# Side-chain changes in a minibinder against a cofactor biosynthesis domain

The chemical problem at this site is its mixed surface: prolines and valines that offer nonpolar contact lie among arginines, aspartates, serines and exposed backbone. A binder has to cover the nonpolar parts while accommodating the polar groups beside them. The target is a dinitrogenase iron-molybdenum cofactor biosynthesis domain-containing protein, and the binder has 68 residues.

Target sequence: MKIIVPVSDNTDDSNVDPSLSRAPYYMVYDSETGASESISNSAKDSPSGAGVKAAQTIVDAGAEVLLTVRCGDRAYNVLNGAGIKIMSASPGKAKDNIDAYLKGNLSELDTIHEGHHHGAN

Starting binder: SEPPSSIETISYETLEELRDRIYLVLREAMENLEMPEYIRVVSPSTGEVYTFTWDQALEVLDRLDELQ

Co-folded model of the target and the binder:
């Protein structure tokens, strides 16, 4: 299965990026082969619709699972509509998050579950 | 008024600048595993001050991306 993670650089030791839409790269990990590669996120410089464009990139990469710290509403709709499972990542190495996912230690990302209650304005 | 905890302060003149500065603060904090409890944003032109928790700052970044 293909697991994708927004990352801050294109190395194997890359950290999870805080922004799905603005991350410069995505790490694509194939759990059947153990191989990983990085793809560029062309949406990071988009003047508008970056979240939707980033979600399209993730869909087109053939990802089955996304590990991310957050996901905006519009990107969420695209990813969920494509049947991609969205898991809550923690700050730190992308590879550590992938390992945690494979061990069953990550929870699904849920916009209602994100934060406690309503965010303050 | 405020928590004695860590606070990161950002100033901005445009919403695009605010988005870019919030993103960089969040990315550097996550890279260093030193996330501030609060992120304070200041508008020099209006003098308005807003203080966000870490989770609120992530949400603000999403909102600013939607406005673009």
């Amino acid at each position: 299965m293909k697991i994708i993670v927004p990352v801050s650089d294109n190395t194997d030791d890359s950290n999870v990026d805080p922004s799905l839409s603005r991350a410069p790269y995505y790490m694509v990990y194939d759990s059947e082969t153990g191989a990983s590669e990085s793809i560029s996120n062309s949406a990071k410089d988009s003047p508008s619709g970056a979240g939707v464009k980033a979600a399209q990139t993730i869909v087109d990469a053939g990802a089955e699972v996304l590990l991310t710290v957050r996901c905006g509403d519009r990107a969420y709709n695209v990813l969920n509509g494509a049947g991609i499972k969205i898991m809550s990542a923690s700050p730190g190495k992308a590879k550590d998050n992938i390992d945690a996912y494979l061990k069953g230690n990550l929870s699904e990302l849920d916009t209602i579950h994100e934060g406690h209650h309503h965010g303050a304005n | 008024s405020e928590p004695p905890s860590s606070i990161e302060t950002i100033s901005y003149e445009t919403l695009e600048e605010l988005r870019d500065r919030i993103y960089l603060v969040l990315r550097e904090a996550m890279e260093n595993l030193e996330m501030p409890e609060y992120i304070r944003v200041v508008s020099p032109s209006t003098g308005e001050v807003y203080t966000f928790t870490w989770d609120q700052a992530l949400e603000v970044l999403d909102r600013l991306d939607e406005l673009q």

All structures and changes in binding described here are computed predictions, not measurements. Each variant adds one mutation to the best design so far and is compared with that design.

## The two binder helices

L26F enlarges a leucine in the binder's first helix that rests on target P18. In this variant, predicted recognition of the target is poorer. No reliable pose emerges, so the explanation is an inference: the space against the proline may suit a leucine but not a rigid aromatic ring.

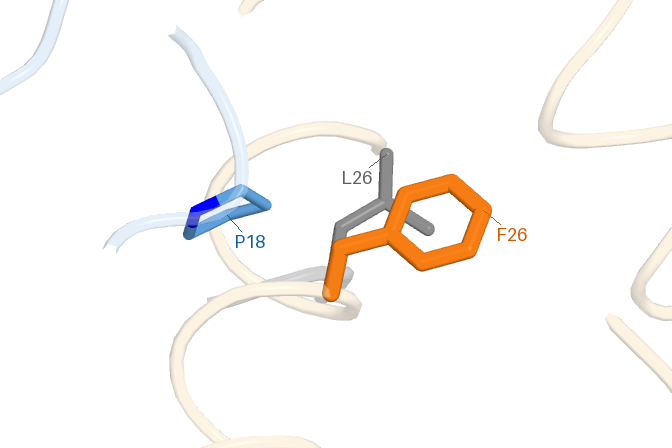
L26F beside target P18, with the old side chain in gray, the new one in orange and target residues in blue. In every panel, a dashed line is a polar contact in that particular model; the text follows the consensus of the predictions, so the two can differ.

E66D shortens a glutamate in the second helix that lies against target R74 and near the like charge of target D73. Taken on its own, the mutation appears binding-neutral in the prediction and is not kept. D66 still touches R74, now hydrogen bonds to it through its own backbone, and no longer sits close to the D73 charge. These changes bring no net benefit here.

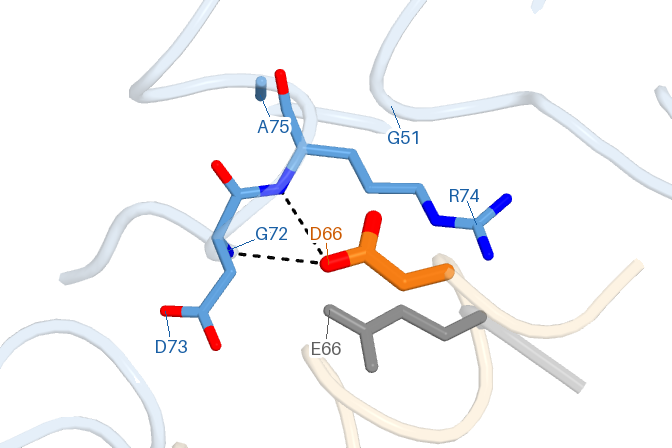
E66D with target G72, D73 and R74.

L61K puts a charge in the second helix, replacing a leucine that only grazes target S19. Carrying it, the binder is predicted to bind far worse than the best design so far. The complex cannot be modelled with confidence, and so slight an original contact does not explain the loss. The leucine may help hold the binder's own fold together.

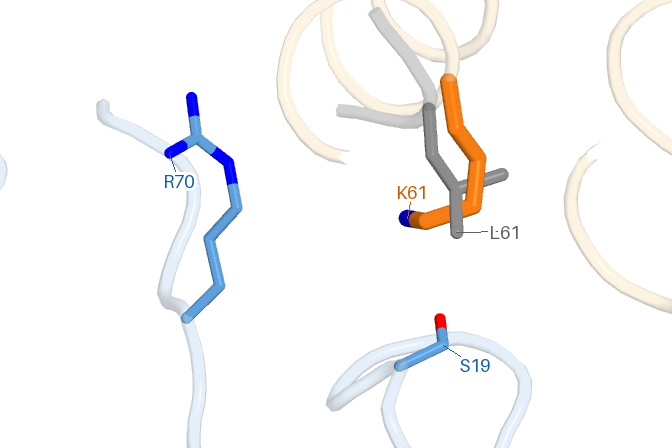
L61K with target S19 and R70.

E66Y replaces the glutamate beside target D73 and R74 with a large, neutral ring. The predicted outcome is a loss of affinity, with no dependable pose. Removing the charge near D73 is evidently not enough, and tyrosine may be too bulky or lack a useful acidic group.

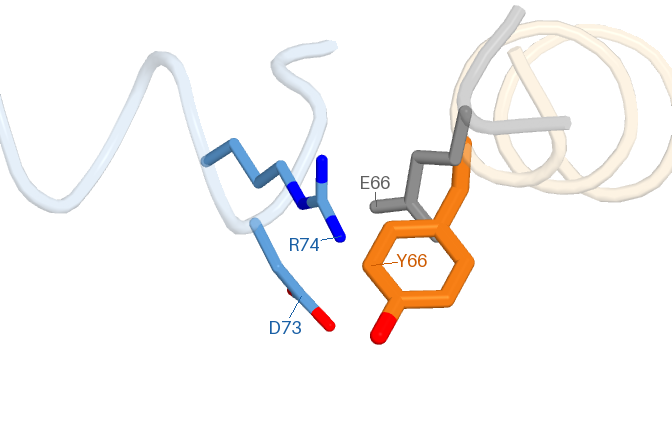
E66Y with target D73 and R74.

E59K reverses the charge of a second-helix residue that has no stable contact with the target. For the modelled complex, this is an affinity-neutral change, and it is not retained. K59 just brushes target R70, probably too lightly for the like charges to matter.

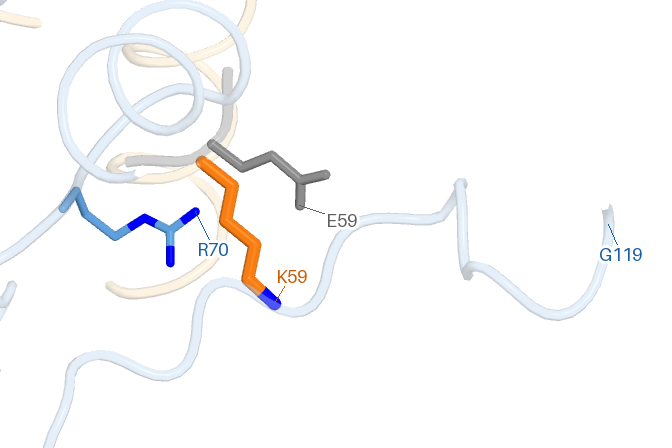
E59K with target R70 and G119.

## Around target P18 and P91

R27W changes a first-helix arginine that lies across target S8 and P18. Predicted recognition of the target is much poorer in this variant, and its placement is uncertain. Arginine can lay a flexible chain on a surface while keeping its tip in water, which a broad indole probably cannot imitate here.

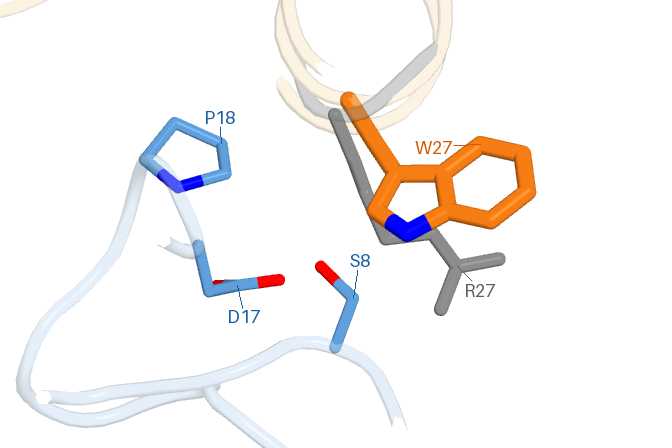
R27W with target S8, D17 and P18.

L58Y alters a second-helix leucine that contacts both target P18 and R70. On its own, it appears to disfavor binding in the model. No trustworthy pose is found. As at binder position 26, an aromatic ring may be too large for the space beside the proline.

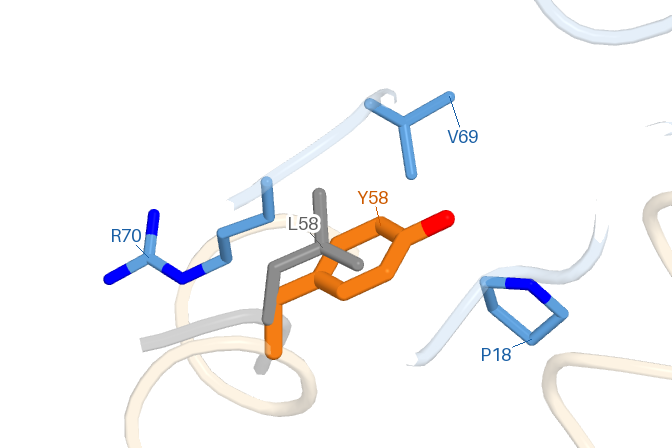
L58Y with target P18, V69 and R70.

L33F lies in the binder loop after the first helix, where leucine touches target P91. With this mutation, the binder is expected to bind worse than the best design so far, and the model settles on no clear pose. Aromatic rings often stack well on proline, but this loop may not present one at a suitable angle.

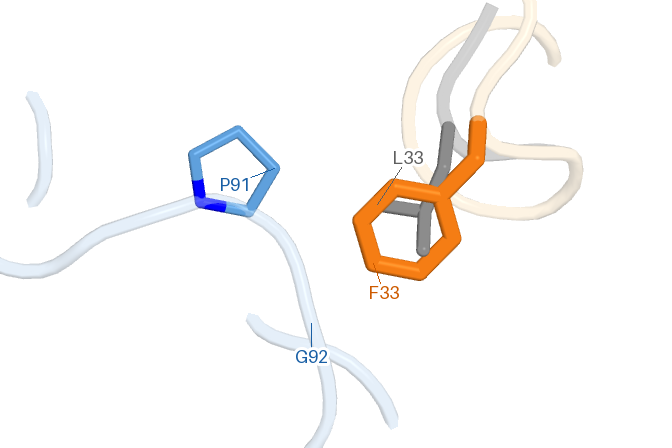
L33F with target P91 and G92.

## Target R22, R74 and their neighbors

D65E lengthens a second-helix aspartate that lies on target R22 and forms a salt bridge with it. The prediction is no change in affinity, and the mutation is set aside. E65 still touches R22 but trades the salt bridge for hydrogen bonds to target S19 and S21. Binder R19 loses its packing on R22, and binder D62 its packing on target G72, so gains and losses plausibly cancel.

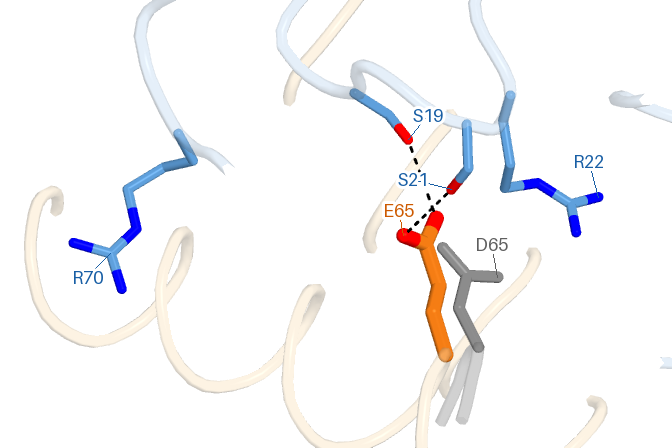
D65E with target S19, S21 and R22.

E66K places a positive charge where glutamate meets target D73 and R74. In the computed complex, this is a strongly affinity-reducing change, and no reliable pose remains. Although lysine could in principle pair with D73, repulsion from R74 may matter more.

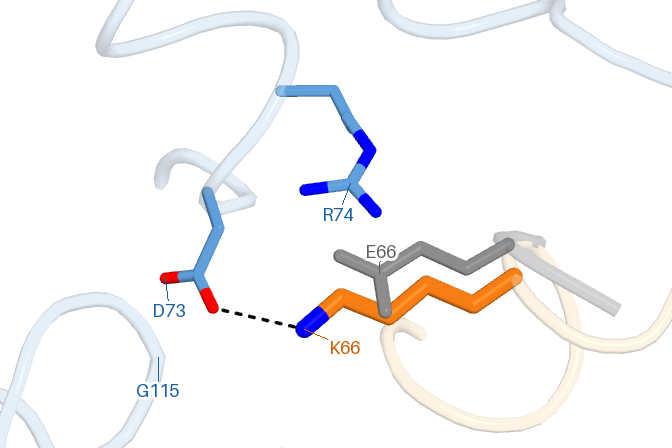
E66K with target D73 and R74.

D65I exchanges the aspartate paired with target R22 for a branched hydrocarbon. In this variant, predicted recognition of the target is better, and it becomes the best design so far. I65 lies against target S21 and R22, while binder Q68 gains a hydrogen bond to the backbone of target S46. An exposed salt bridge often contributes little because water competes for both partners, and nonpolar contact with the arginine's long side chain may be worth more. Isoleucine also suits a helix better than aspartate does.

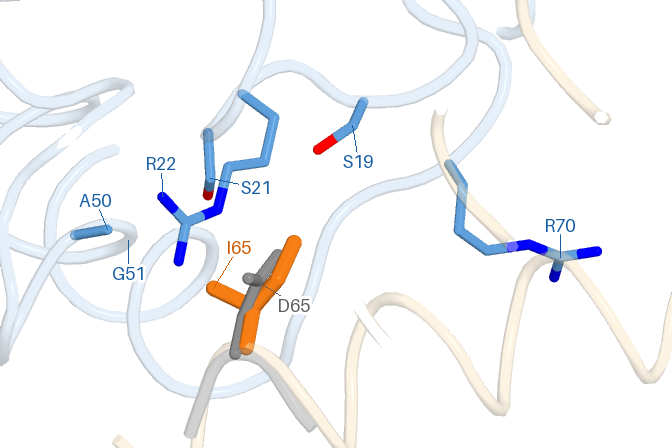
D65I with target S19, S21 and R22.

Y23M removes a first-helix ring that covers target D17, P18, S19 and R22 and hydrogen bonds to D17 and the R22 backbone. Taken alone, it appears to disfavor binding heavily in the prediction. The resulting pose is unreliable. Methionine offers neither the flat face nor the hydroxyl, and this variant cannot separate their contributions.

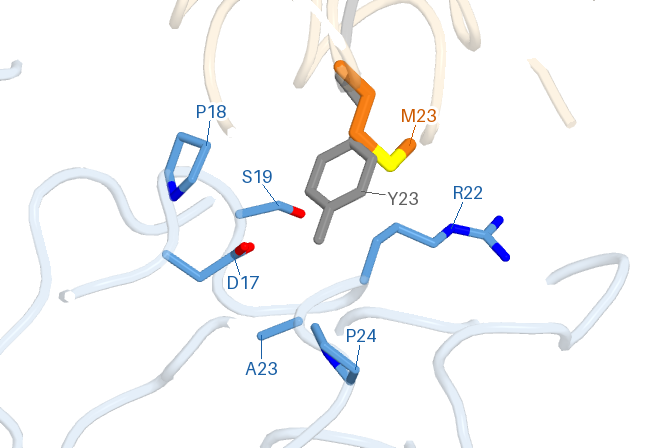
Y23M with target D17, P18, S19 and R22.

E66D is now tested alongside I65, in a design where E66 hydrogen bonds to the backbone of target D73 and R74. Carrying D65I+E66D, the binder is predicted to bind better than the best design so far, and the mutation is kept. D66 preserves both bonds and adds packing on R74. Binder R27 gains a hydrogen bond to the target S8 backbone, while the Q68 bond to target S46 disappears. A short acid may fit this helical stretch more closely, but since the same mutation was neutral earlier, the benefit seems to depend on I65.

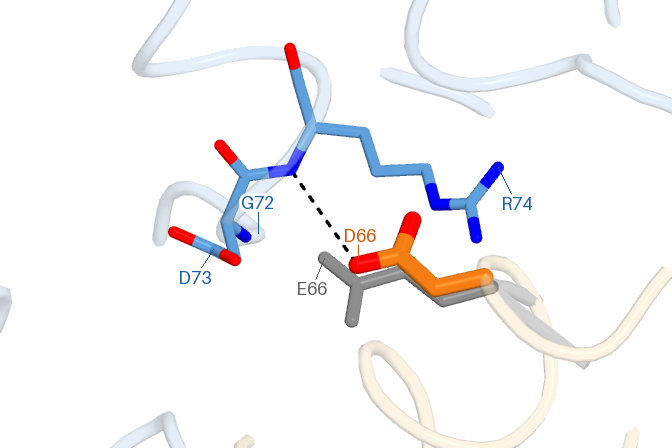
E66D, in the design carrying I65, with target G72, D73 and R74.

## The target R70 region and the periphery

D55E extends a second-helix aspartate that is only just in contact with target R70. The predicted result is a loss of affinity. E55 makes no lasting target contact, binder L58 picks up target V69, and binder D66 loses its hydrogen bond to the R74 backbone. A small shift of the helix could be responsible, though the local contacts explain little.

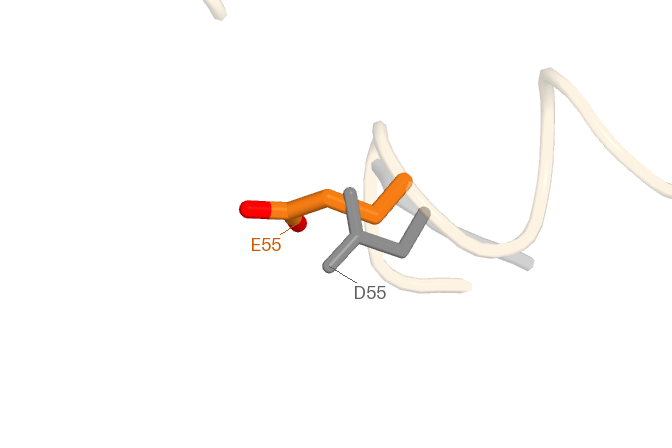
D55E, with no target residue close enough to be drawn.

E59D shortens a glutamate that, in the best design so far, lies against target R70 and forms a salt bridge with it. For the modelled complex, this is an affinity-enhancing change, and it is carried forward. D59 keeps the salt bridge without the packing, and the backbone of binder D55 gains a hydrogen bond to R70. The R27 bond to target S8 is lost. The shorter acid may position R70 to reach both residues. Charge alone is an unlikely explanation, since lysine was tolerated in the starting design, where this position did not yet engage R70.

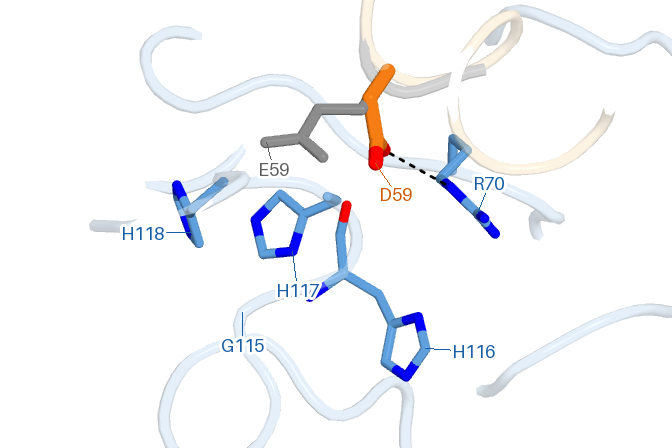
E59D with target R70 and the stretch from G115 to H118.

Q56E adds a negative charge at a second-helix position with no consistent target contact. Predicted recognition of the target is intact but no better, so Q56 stays. E56 likewise finds no partner and probably faces solvent.

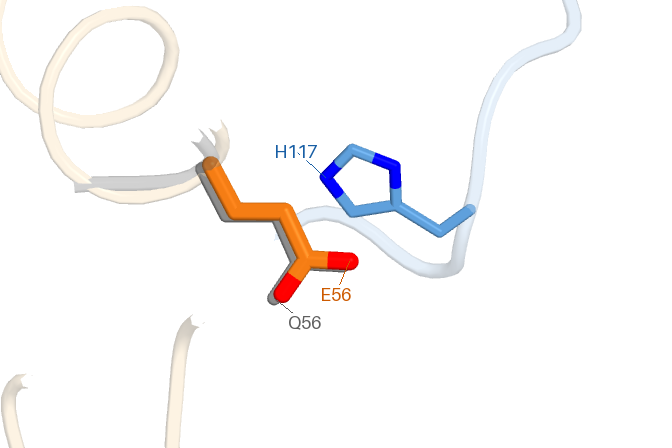
Q56E with target H117.

D62A truncates a second-helix aspartate that sits on target G72 and hydrogen bonds to its backbone. By itself, it appears to disfavor binding sharply in the model, leaving no credible pose. Glycine leaves the backbone accessible to a short carboxylate, and alanine cannot replace that likely anchor.

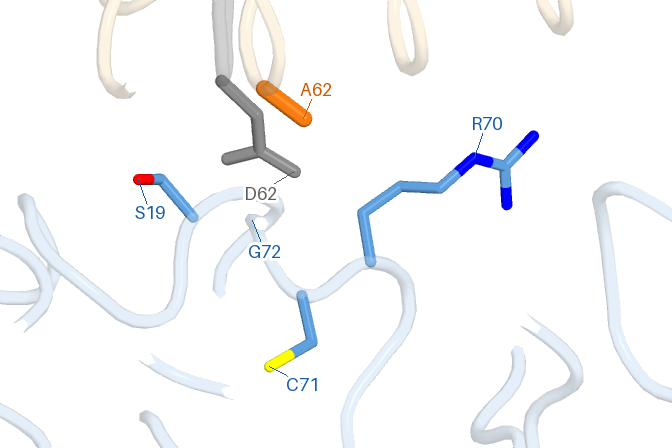
D62A with target R70, C71 and G72.

V49T introduces a hydroxyl in the binder's third strand, at a position with no regular target contact. This binder is expected to bind like the best design so far, and the mutation is not adopted. T49 also stays clear of the target, and its valine-like shape probably preserves the strand.

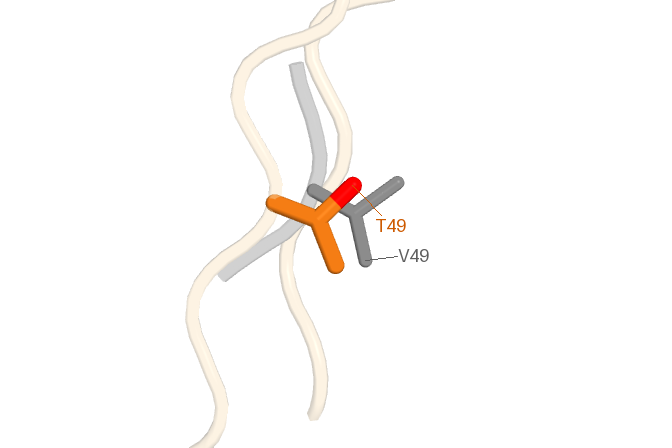
V49T, with no target residue near enough to be shown.

L58E puts a carboxylate in place of the leucine between target P18 and R70. The predicted outcome is a large loss of affinity. The binder shifts, and E58 hydrogen bonds to target S19, L20 and S21 and touches C71 and G72. Binder D59 and L61 gain hydrogen bonds, but D59 also approaches the like charge of target D73. Binder Y23 loses its contact with P18 and its bond to the R22 backbone, and binder E31 loses a bond to target N15. The new polar contacts apparently cannot repay the loss of nonpolar cover on P18.

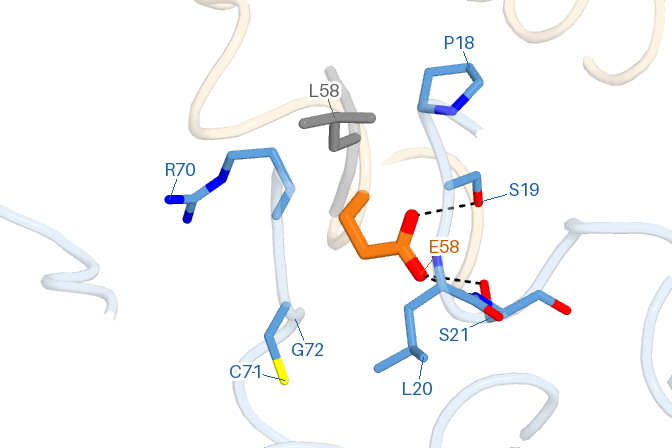
L58E, with the old binder laid onto the new pose, beside target P18, S19, L20, S21 and R70.

## The final interface

The best design overall carries E59D+D65I+E66D. Its predicted binding is far better than that of the starting design, and its interface is modelled with confidence.

Final binder: SEPPSSIETISYETLEELRDRIYLVLREAMENLEMPEYIRVVSPSTGEVYTFTWDQALDVLDRLIDLQ

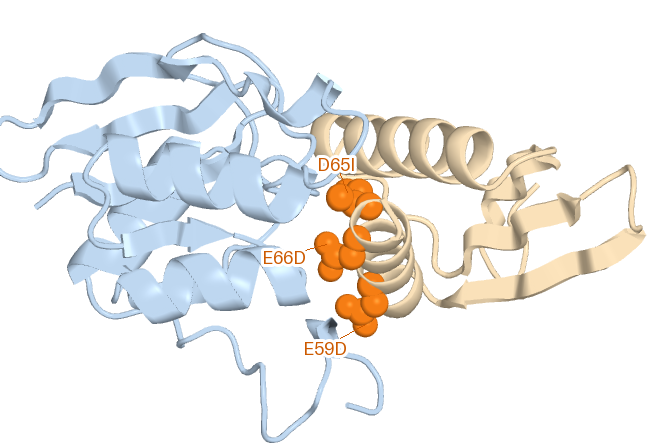
The whole final complex, with the target in pale blue, the binder in pale orange and the side chains that differ from the start as orange spheres.

The predictions favor a closely fitted cover over target P18, made by binder Y23, L26, R27, M30 and L58. Tyrosine at 23 supplies both a ring and hydrogen bonds, while positions 26 and 58 prefer leucine to the replacements tried. Binder M30, L33 and M35 cover target P91, although the methionines are untested. Binder L61 is also worth preserving despite its minimal contact.

Along the second helix, the predictions favor short acids: binder D55 and D59 toward target R70, D62 on the G72 backbone, and D66 at D73 and R74. They also favor isoleucine at 65, against target S21 and R22, and the advantage of D66 appears only in its presence. Binder positions 49 and 56 tolerate conservative changes. The changes to avoid are aromatic rings at 26, 27, 33, 58 and 66, glutamate at 55 or 58, lysine at 61 or 66, and loss of the Y23 or D62 side chain.